The starting design was an antibody Fv, a pair of heavy and light variable domains, modelled against a STAS domain-containing protein from Dactylosporangium.

Target sequence: MGSDLTADREVTRGGPGPVRVTVRLRGLVDLGTQPILERALDEALAVRDVGEIEVDLSGLTLLDSTGIATILHAYRRGATRHIRVRAHGSTGMVHRVLDITGVLAVLTAED

Starting design: VH: EVQLEESGGGLVTPGGSLRLSCAASGYSIRVHPMSWVRQTPEKRLEWVAFIFPVDGGTSYPDTVKGRFTISRDDAKNTLYLQMSSLQSEDTAMYYCTRHRQLGGDYWGRGTTLTVSS VL: QAVVTQESALTTSPGETVTLTCRSSTGAITTRHGINWVQEKPDHLFTGLIGAANYRSAGVPVRFSGSLIGGKAALTITGAQTEDEAIYFCALQSEDILVFGGGTKLTVL

This is the structural model for those sequences.
Amino acid sequence: MGSDLTADREVTRGGPGPVRVTVRLRGLVDLGTQPILERALDEALAVRDVGEIEVDLSGLTLLDSTGIATILHAYRRGATRHIRVRAHGSTGMVHRVLDITGVLAVLTAED
Amino acid sequence: EVQLEESGGGLVTPGGSLRLSCAASGYSIRVHPMSWVRQTPEKRLEWVAFIFPVDGGTSYPDTVKGRFTISRDDAKNTLYLQMSSLQSEDTAMYYCTRHRQLGGDYWGRGTTLTVSS
Amino acid sequence: QAVVTQESALTTSPGETVTLTCRSSTGAITTRHGINWVQEKPDHLFTGLIGAANYRSAGVPVRFSGSLIGGKAALTITGAQTEDEAIYFCALQSEDILVFGGGTKLTVL
Repeated sequence: MGSDLTADREVTRGGPGPVRVTVRLRGLVDLGTQPILERALDEALAVRDVGEIEVDLSGLTLLDSTGIATILHAYRRGATRHIRVRAHGSTGMVHRVLDITGVLAVLTAED
Repeated sequence: EVQLEESGGGLVTPGGSLRLSCAASGYSIRVHPMSWVRQTPEKRLEWVAFIFPVDGGTSYPDTVKGRFTISRDDAKNTLYLQMSSLQSEDTAMYYCTRHRQLGGDYWGRGTTLTVSS
Repeated sequence: QAVVTQESALTTSPGETVTLTCRSSTGAITTRHGINWVQEKPDHLFTGLIGAANYRSAGVPVRFSGSLIGGKAALTITGAQTEDEAIYFCALQSEDILVFGGGTKLTVL
């Protein structure tokens, strides 16, 4: 079953600020679902004029090392193109894993 | 407020080594990408090193790859550039930058390296 | 390797609109490139201004804007002021290669 993860994209255009893409995740991220996450982030990075990508983690129950690496890879690809990749809404074990690894601080850092 | 202060520049003969330091304040260097950029005597800007947060992934242009190493000490909130096998074309003013974009949104005031025989 | 070309010098007057351009030797600059504008004021004072997609750094006046025009990156100053006299560098990233332009000296008389 490759549908234990859903990723929904919302593009916000408006005002003088950068285009924002929100990627809303629900379910779990592991080796089996990682390709779904990777595709969602690749598509977000390909949105015309995107300046911010916000990953909404509030619907995730699991994020393993593969998922963390996938998000960090998107973060680095964004950084080389002036696209800010951030995350919010982590809870429970997902939040704890992001916190312990130091990744939470990077993905929530303020300008 | 964010501040970056470079130090460690000086005069070195060709083939020599030198380490530059950049003391950061007003934010934690562990959570932002950082880089070193140099301005040559001809006033050209050249990127020379980049470091990502977390796993410390680094990137270098071919002109310095293998000779320069960027690193950081999170406890001291300090960025470093270790340079070896220095050549006359490495003569420049070296800036450390806090990065959200390559080229940096905050820059230090720079430290001078002169490589002369 | 890409060569990034900018005007060497431009002159404007207070209140005027001026546009600086940045082009790549390898082809048109598109939204797939990383583009940044950096200002150098006297005494080696460097400040990042604007990134791609009109991302303005904190504290940068709204008179500065970035765009893509005809395959070139452009920095426009609408209503130039005397304190805008500076050297402006374009930085272009393609893949893992970052290249700066030669800089444009803007004089505001």

Numbering is sequential along each chain. Antibody residues are marked heavy or light, and all others belong to the target. Every structure and outcome here was predicted rather than measured, so real binding may differ.

The heavy chain made most of the initial contacts. In CDR-H1, heavy Val31 lay against Ala105, Val106 and Ala109, and heavy His32 hydrogen-bonded to the Glu110 backbone. CDR-H2 covered a helical surface, with heavy Phe52 on Arg76 and Thr80, heavy Pro53 on Tyr75 and Val106, and heavy Val54 on Val103 and Val106. Salt bridges joined heavy Asp55 to Arg76 and heavy Arg100 to Asp111. Light Tyr55 rested on Pro18, and light Gln93 on Thr80.

## Step 1: Heavy 99 and light 32

Heavy His99Arg with light Arg32Asp was strongly favored by the calculation. In CDR-H3, heavy His99 had lacked a stable contact, whereas arginine reached the Ala79 backbone and packed against His82. In CDR-L1, light Arg32 had grazed the like-charged Arg81, while aspartate formed a salt bridge and a backbone hydrogen bond with it. Heavy Arg98 also gained a bond to the Asp111 backbone. Either substitution could have driven the gain, and both were carried forward.

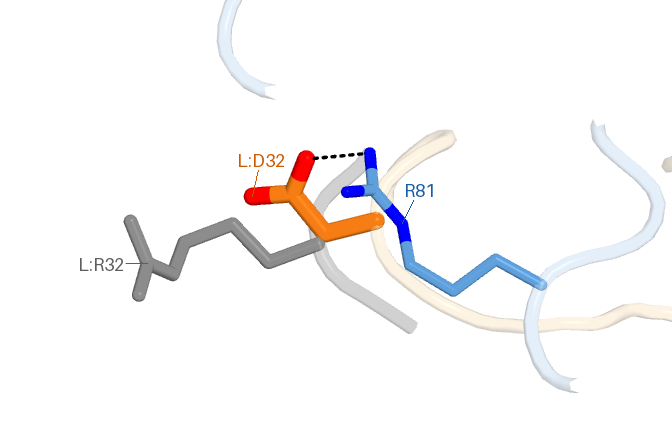
Light Arg32Asp beside Arg81, with the old side chain gray, the new one orange and the target blue. In every panel, a dashed line is a polar contact in that particular model; only those that persist from model to model count as bonds in the text.

## Step 2: Heavy 54

Heavy Val54Ile left the modelled interaction about as strong as in the best design so far. Valine already touched Leu72, Val103 and Val106, and isoleucine added only Gly102. This hydrophobic patch apparently accommodated the extra carbon without rewarding it, and valine stayed.

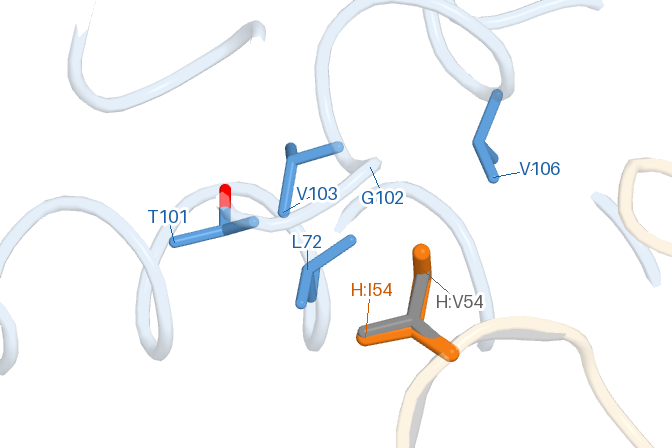
Heavy Val54Ile near Leu72, Gly102, Val103 and Val106.

## Step 3: Light 31 and 34

With light Thr31Val and light Gly34Ser, the modelled interaction became much weaker. Threonine had packed against Asp49, but valine only brushed Arg48 and Arg81. Serine pressed on Arg81, which glycine had scarcely reached. Losing a hydroxyl in polar surroundings or crowding Arg81 could explain the result. Neither substitution was kept.

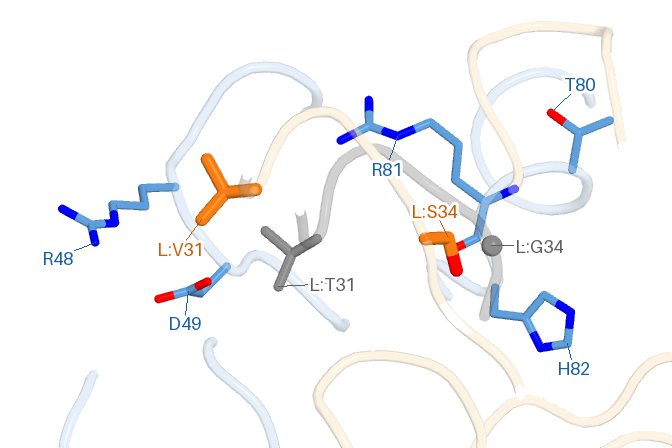
Light Thr31Val and Gly34Ser near Arg48, Asp49, Thr80 and Arg81.

## Step 4: Heavy 52 and 57

Heavy Phe52Asp plus heavy Gly57Tyr was computed to be highly unfavorable. Aspartate formed a salt bridge with Arg76 but gave up the ring's contact with Thr80. Tyrosine packed on Arg76, which glycine had hardly touched, and heavy Pro33 lost Tyr75. The new charge pair may have been poor compensation for aromatic packing, and the combination was dropped.

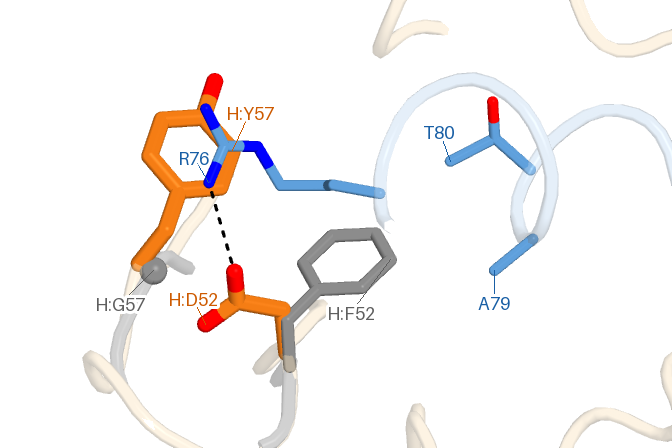
Heavy Phe52Asp and Gly57Tyr near Arg76, Ala79 and Thr80.

## Step 5: Heavy 53 and 99

Heavy Pro53Met and heavy Arg99Tyr together underperformed badly in silico and were discarded. Proline had rested on Tyr75 and Val106, while arginine had engaged Ala79 and His82. The variant could not be placed reliably on the target, so there were no new contacts to interpret.

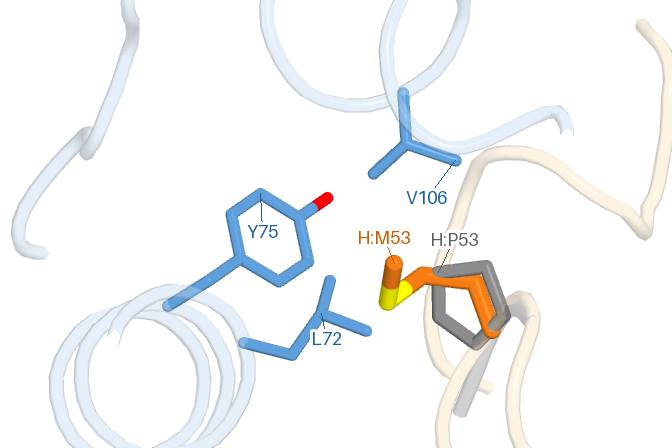
Heavy Pro53Met with Leu72, Tyr75 and Val106.

## Step 6: Light 55

Light Tyr55Phe, in CDR-L2, made no appreciable difference to the prediction. The ring still lay on Pro18 and now also met Gly51, suggesting that the tyrosine hydroxyl contributed little. The best design so far was unchanged.

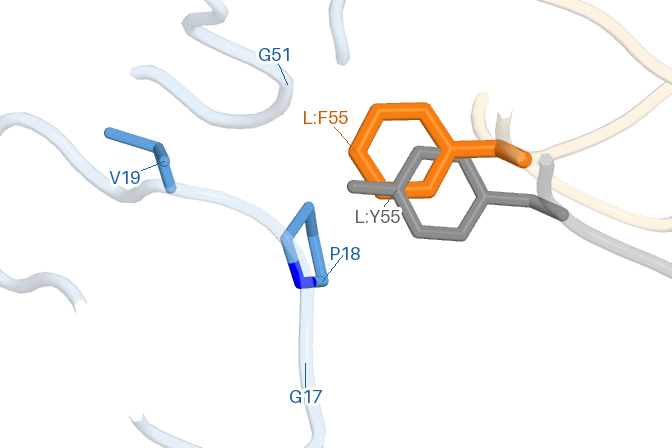
Light Tyr55Phe beside Pro18 and Gly51.

## Step 7: Light 55

Light Tyr55Arg outperformed the best design so far in silico and was adopted. Packing on Pro18 gave way to a hydrogen bond with the His82 backbone, while heavy Leu102 shifted from Arg84 to Asp111. A long, flexible hydrogen-bond donor seemed to suit these target loops better than a ring.

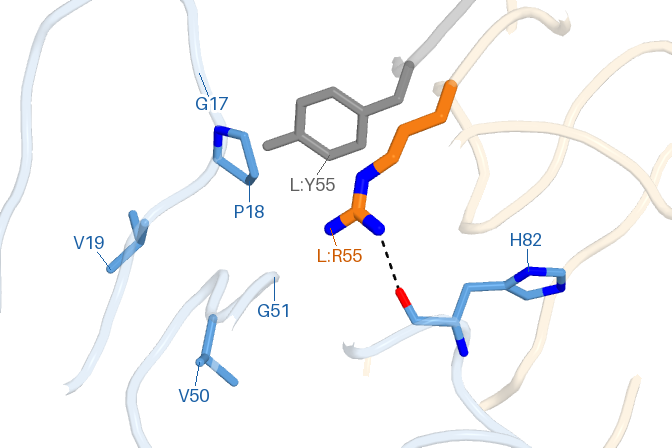
Light Tyr55Arg near Pro18, Gly51 and His82.

## Step 8: Heavy 32

The calculation disfavored heavy His32Tyr. Tyrosine preserved the hydrogen bond to the Glu110 backbone but packed on Ala109 and Glu110 instead of Asp111, and heavy Val31 lost Ala109. The larger ring may have disturbed the local fit despite new contacts elsewhere, so histidine remained.

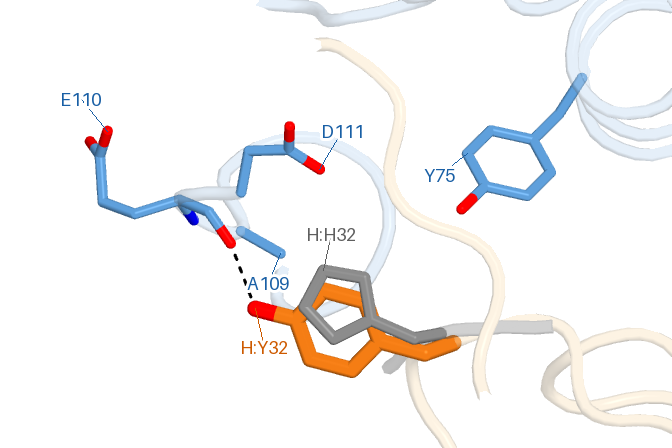
Heavy His32Tyr near Ala109, Glu110 and Asp111.

## Step 9: Heavy 52

Heavy Phe52Tyr was computed to be roughly neutral. The ring stayed against Arg76, although the Thr80 contact disappeared. Either aromatic residue could apparently cover the arginine, and phenylalanine was retained.

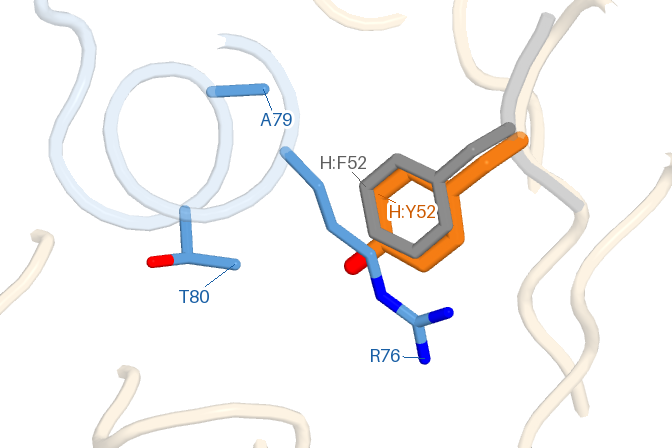
Heavy Phe52Tyr beside Arg76 and Thr80.

## Step 10: Heavy 100 and light 34

Combining heavy Arg100Thr with light Gly34Tyr greatly weakened the modelled interaction. Threonine touched Asp111 but lacked the backbone hydrogen bond that heavy Arg100 had made to His82. Tyrosine pushed against Arg81 and His82, where glycine had left room. Heavy Arg98 lost its hydrogen bond and salt bridge to Asp111, and light Arg55 approached the like-charged Arg84. The damage could not be assigned to one substitution, and both were dropped.

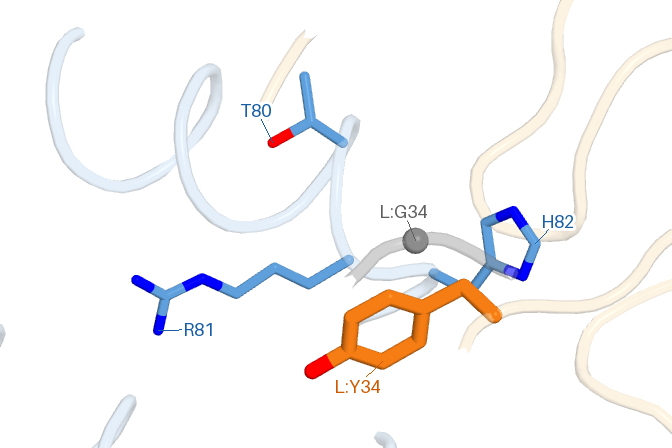
Light Gly34Tyr near Thr80, Arg81 and His82.

## Step 11: Heavy 52 and 57

Heavy Phe52Tyr with heavy Gly57Leu performed about as well in silico as the best design so far and was not adopted. Both new side chains packed on Arg76, Thr80 was again released, and the Arg76 salt bridge passed from light Asp96 to heavy Asp55. Bulk at heavy 57 was thus tolerable, hinting that losing the heavy 52 ring had mattered in step 4.

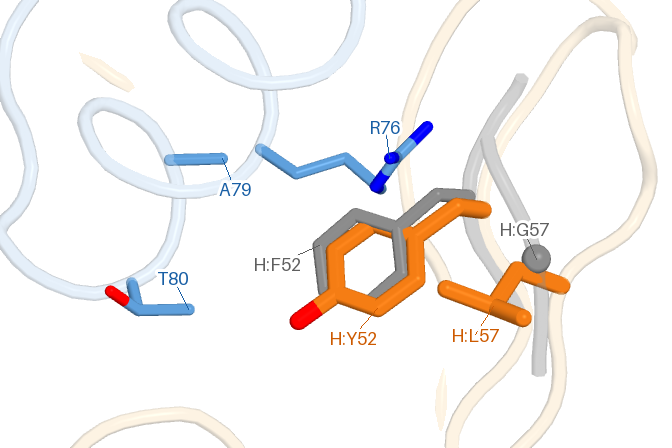
Heavy Phe52Tyr and Gly57Leu near Arg76 and Thr80.

## Step 12: Light 34

Light Gly34Ile was strongly disfavored by the calculation. Isoleucine added packing on Arg81, but light Thr31 lost its backbone bond to that residue, light Asp96 lost Arg76, and heavy Leu102 lost Asp111. Together with the serine and tyrosine variants, this suggested that the position needed glycine's small size or backbone freedom. Glycine stayed.

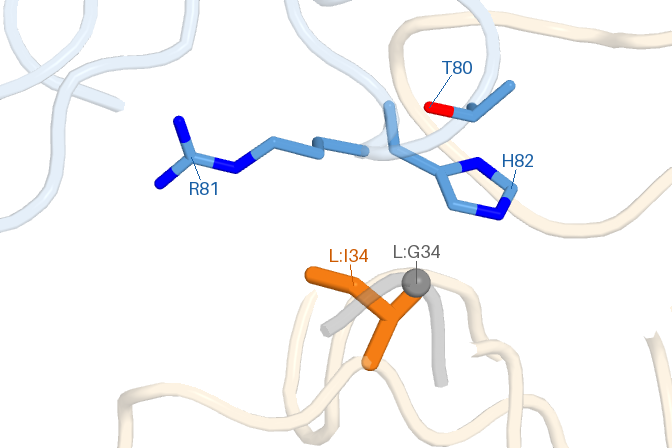
Light Gly34Ile near Thr80, Arg81 and His82.

## Step 13: Heavy 54 and 98

The modelled interaction weakened sharply with heavy Val54Met and heavy Arg98Tyr. Methionine kept valine's contacts with Leu72 and Val103 and also reached Gly102 and Val106. Tyrosine found no lasting partner, forfeiting arginine's salt bridge and hydrogen bond to Asp111, and heavy His32 and heavy Leu102 also lost that aspartate. Removing the arginine was the likelier cause, though it was not tested alone. Neither substitution was kept.

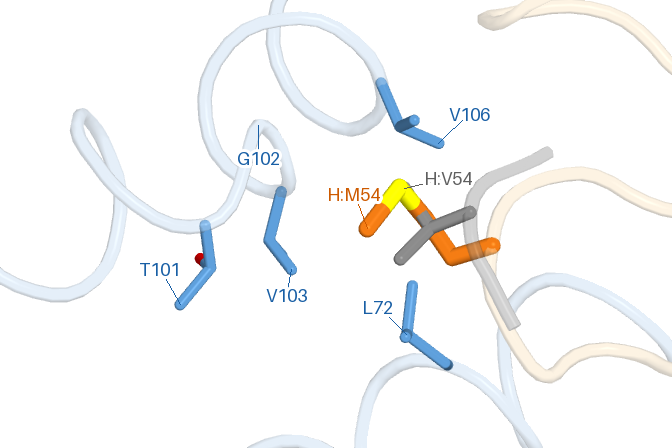
Heavy Val54Met near Leu72, Gly102, Val103 and Val106.

## Step 14: Heavy 101 and light 32

Heavy Gln101Leu and light Asp32Ser had little net effect on the prediction and were set aside. Leucine traded glutamine's hydrogen bond to Arg84 and contact with Ile83 for packing on His82 and Asp111. Serine gave up the Arg81 salt bridge. Either those polar contacts were worth little or the new packing offset their loss.

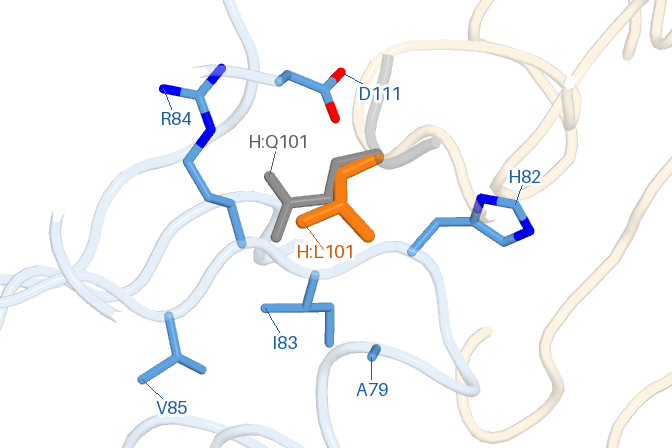
Heavy Gln101Leu near His82, Ile83, Arg84 and Asp111.

## Step 15: Light 32 and 55

For light Asp32Glu with light Arg55Ile, the computed interaction was essentially unchanged. Glutamate failed to maintain the Arg81 salt bridge, and isoleucine exchanged the His82 hydrogen bond for packing on Pro18 and Gly51. New bonds from heavy Gln101 to the Ala109 and Asp111 backbones may have compensated, but the contacts gave no clear explanation. The pair was not carried forward.

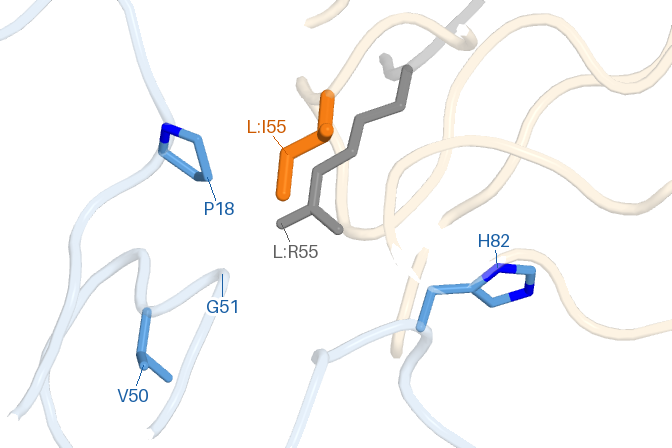
Light Arg55Ile near Pro18, Gly51 and His82.

## Step 16: Heavy 31 and 101

Heavy Val31Leu with heavy Gln101Met strengthened the modelled interaction, and both were adopted. Leucine covered the same Ala105, Val106 and Ala109 patch as valine. Methionine lost the Ile83 contact and the Arg84 hydrogen bond, but lay along Ala79, His82, Arg84 and Asp111 while preserving the backbone bond to Asp111. Closer nonpolar packing at either position could have helped.

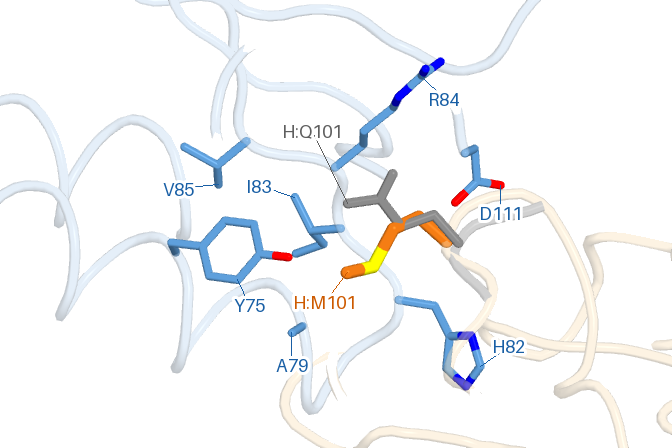
Heavy Gln101Met near Ala79, His82, Arg84 and Asp111.

## Step 17: Heavy 101

Heavy Met101Leu was computed to be unfavorable. Leucine retained His82, Arg84 and Asp111 but no longer reached Ala79. Methionine's longer, unbranched side chain probably fitted this space better, and it was kept.

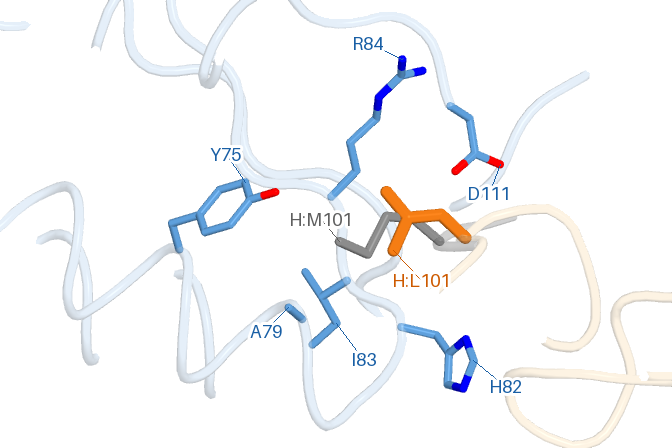
Heavy Met101Leu near Ala79, His82, Arg84 and Asp111.

## What the predictions favor

The best design overall came from step 16 and carried heavy Val31Leu, His99Arg and Gln101Met with light Arg32Asp and Tyr55Arg. Its interface was confidently modelled, and it far outperformed the start in silico.

Final design: VH: EVQLEESGGGLVTPGGSLRLSCAASGYSIRLHPMSWVRQTPEKRLEWVAFIFPVDGGTSYPDTVKGRFTISRDDAKNTLYLQMSSLQSEDTAMYYCTRRRMLGGDYWGRGTTLTVSS VL: QAVVTQESALTTSPGETVTLTCRSSTGAITTDHGINWVQEKPDHLFTGLIGAANRRSAGVPVRFSGSLIGGKAALTITGAQTEDEAIYFCALQSEDILVFGGGTKLTVL

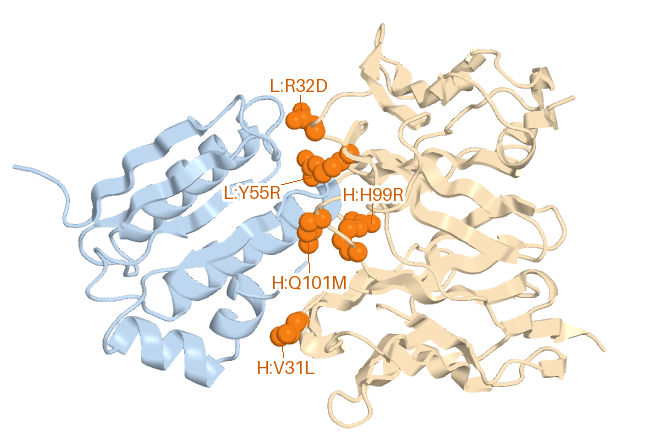
The final complex, with the target pale blue, the antibody pale orange and side chains that differ from the start as orange spheres.

On the target's helical surface, the predictions favored nonpolar cover: heavy Leu31, Pro53 and Val54 over Leu72, Tyr75, Val103, Ala105 and Val106, and an aromatic ring at heavy 52 against Arg76. Around Ala79, His82 and Asp111, they favored long side chains, with arginines at heavy 98 to 100 and light 55 and methionine at heavy 101, although the evidence for the heavy arginines came only from paired substitutions. Heavy His32 suited the Glu110 backbone. Near Arg81, light 32 accepted aspartate, glutamate or serine, so a salt bridge there appeared optional.

The calculations argued against a side chain at light 34, tyrosine at heavy 32, leucine in place of heavy Met101, and substitutions that loosened the contacts around Asp111 without replacing them.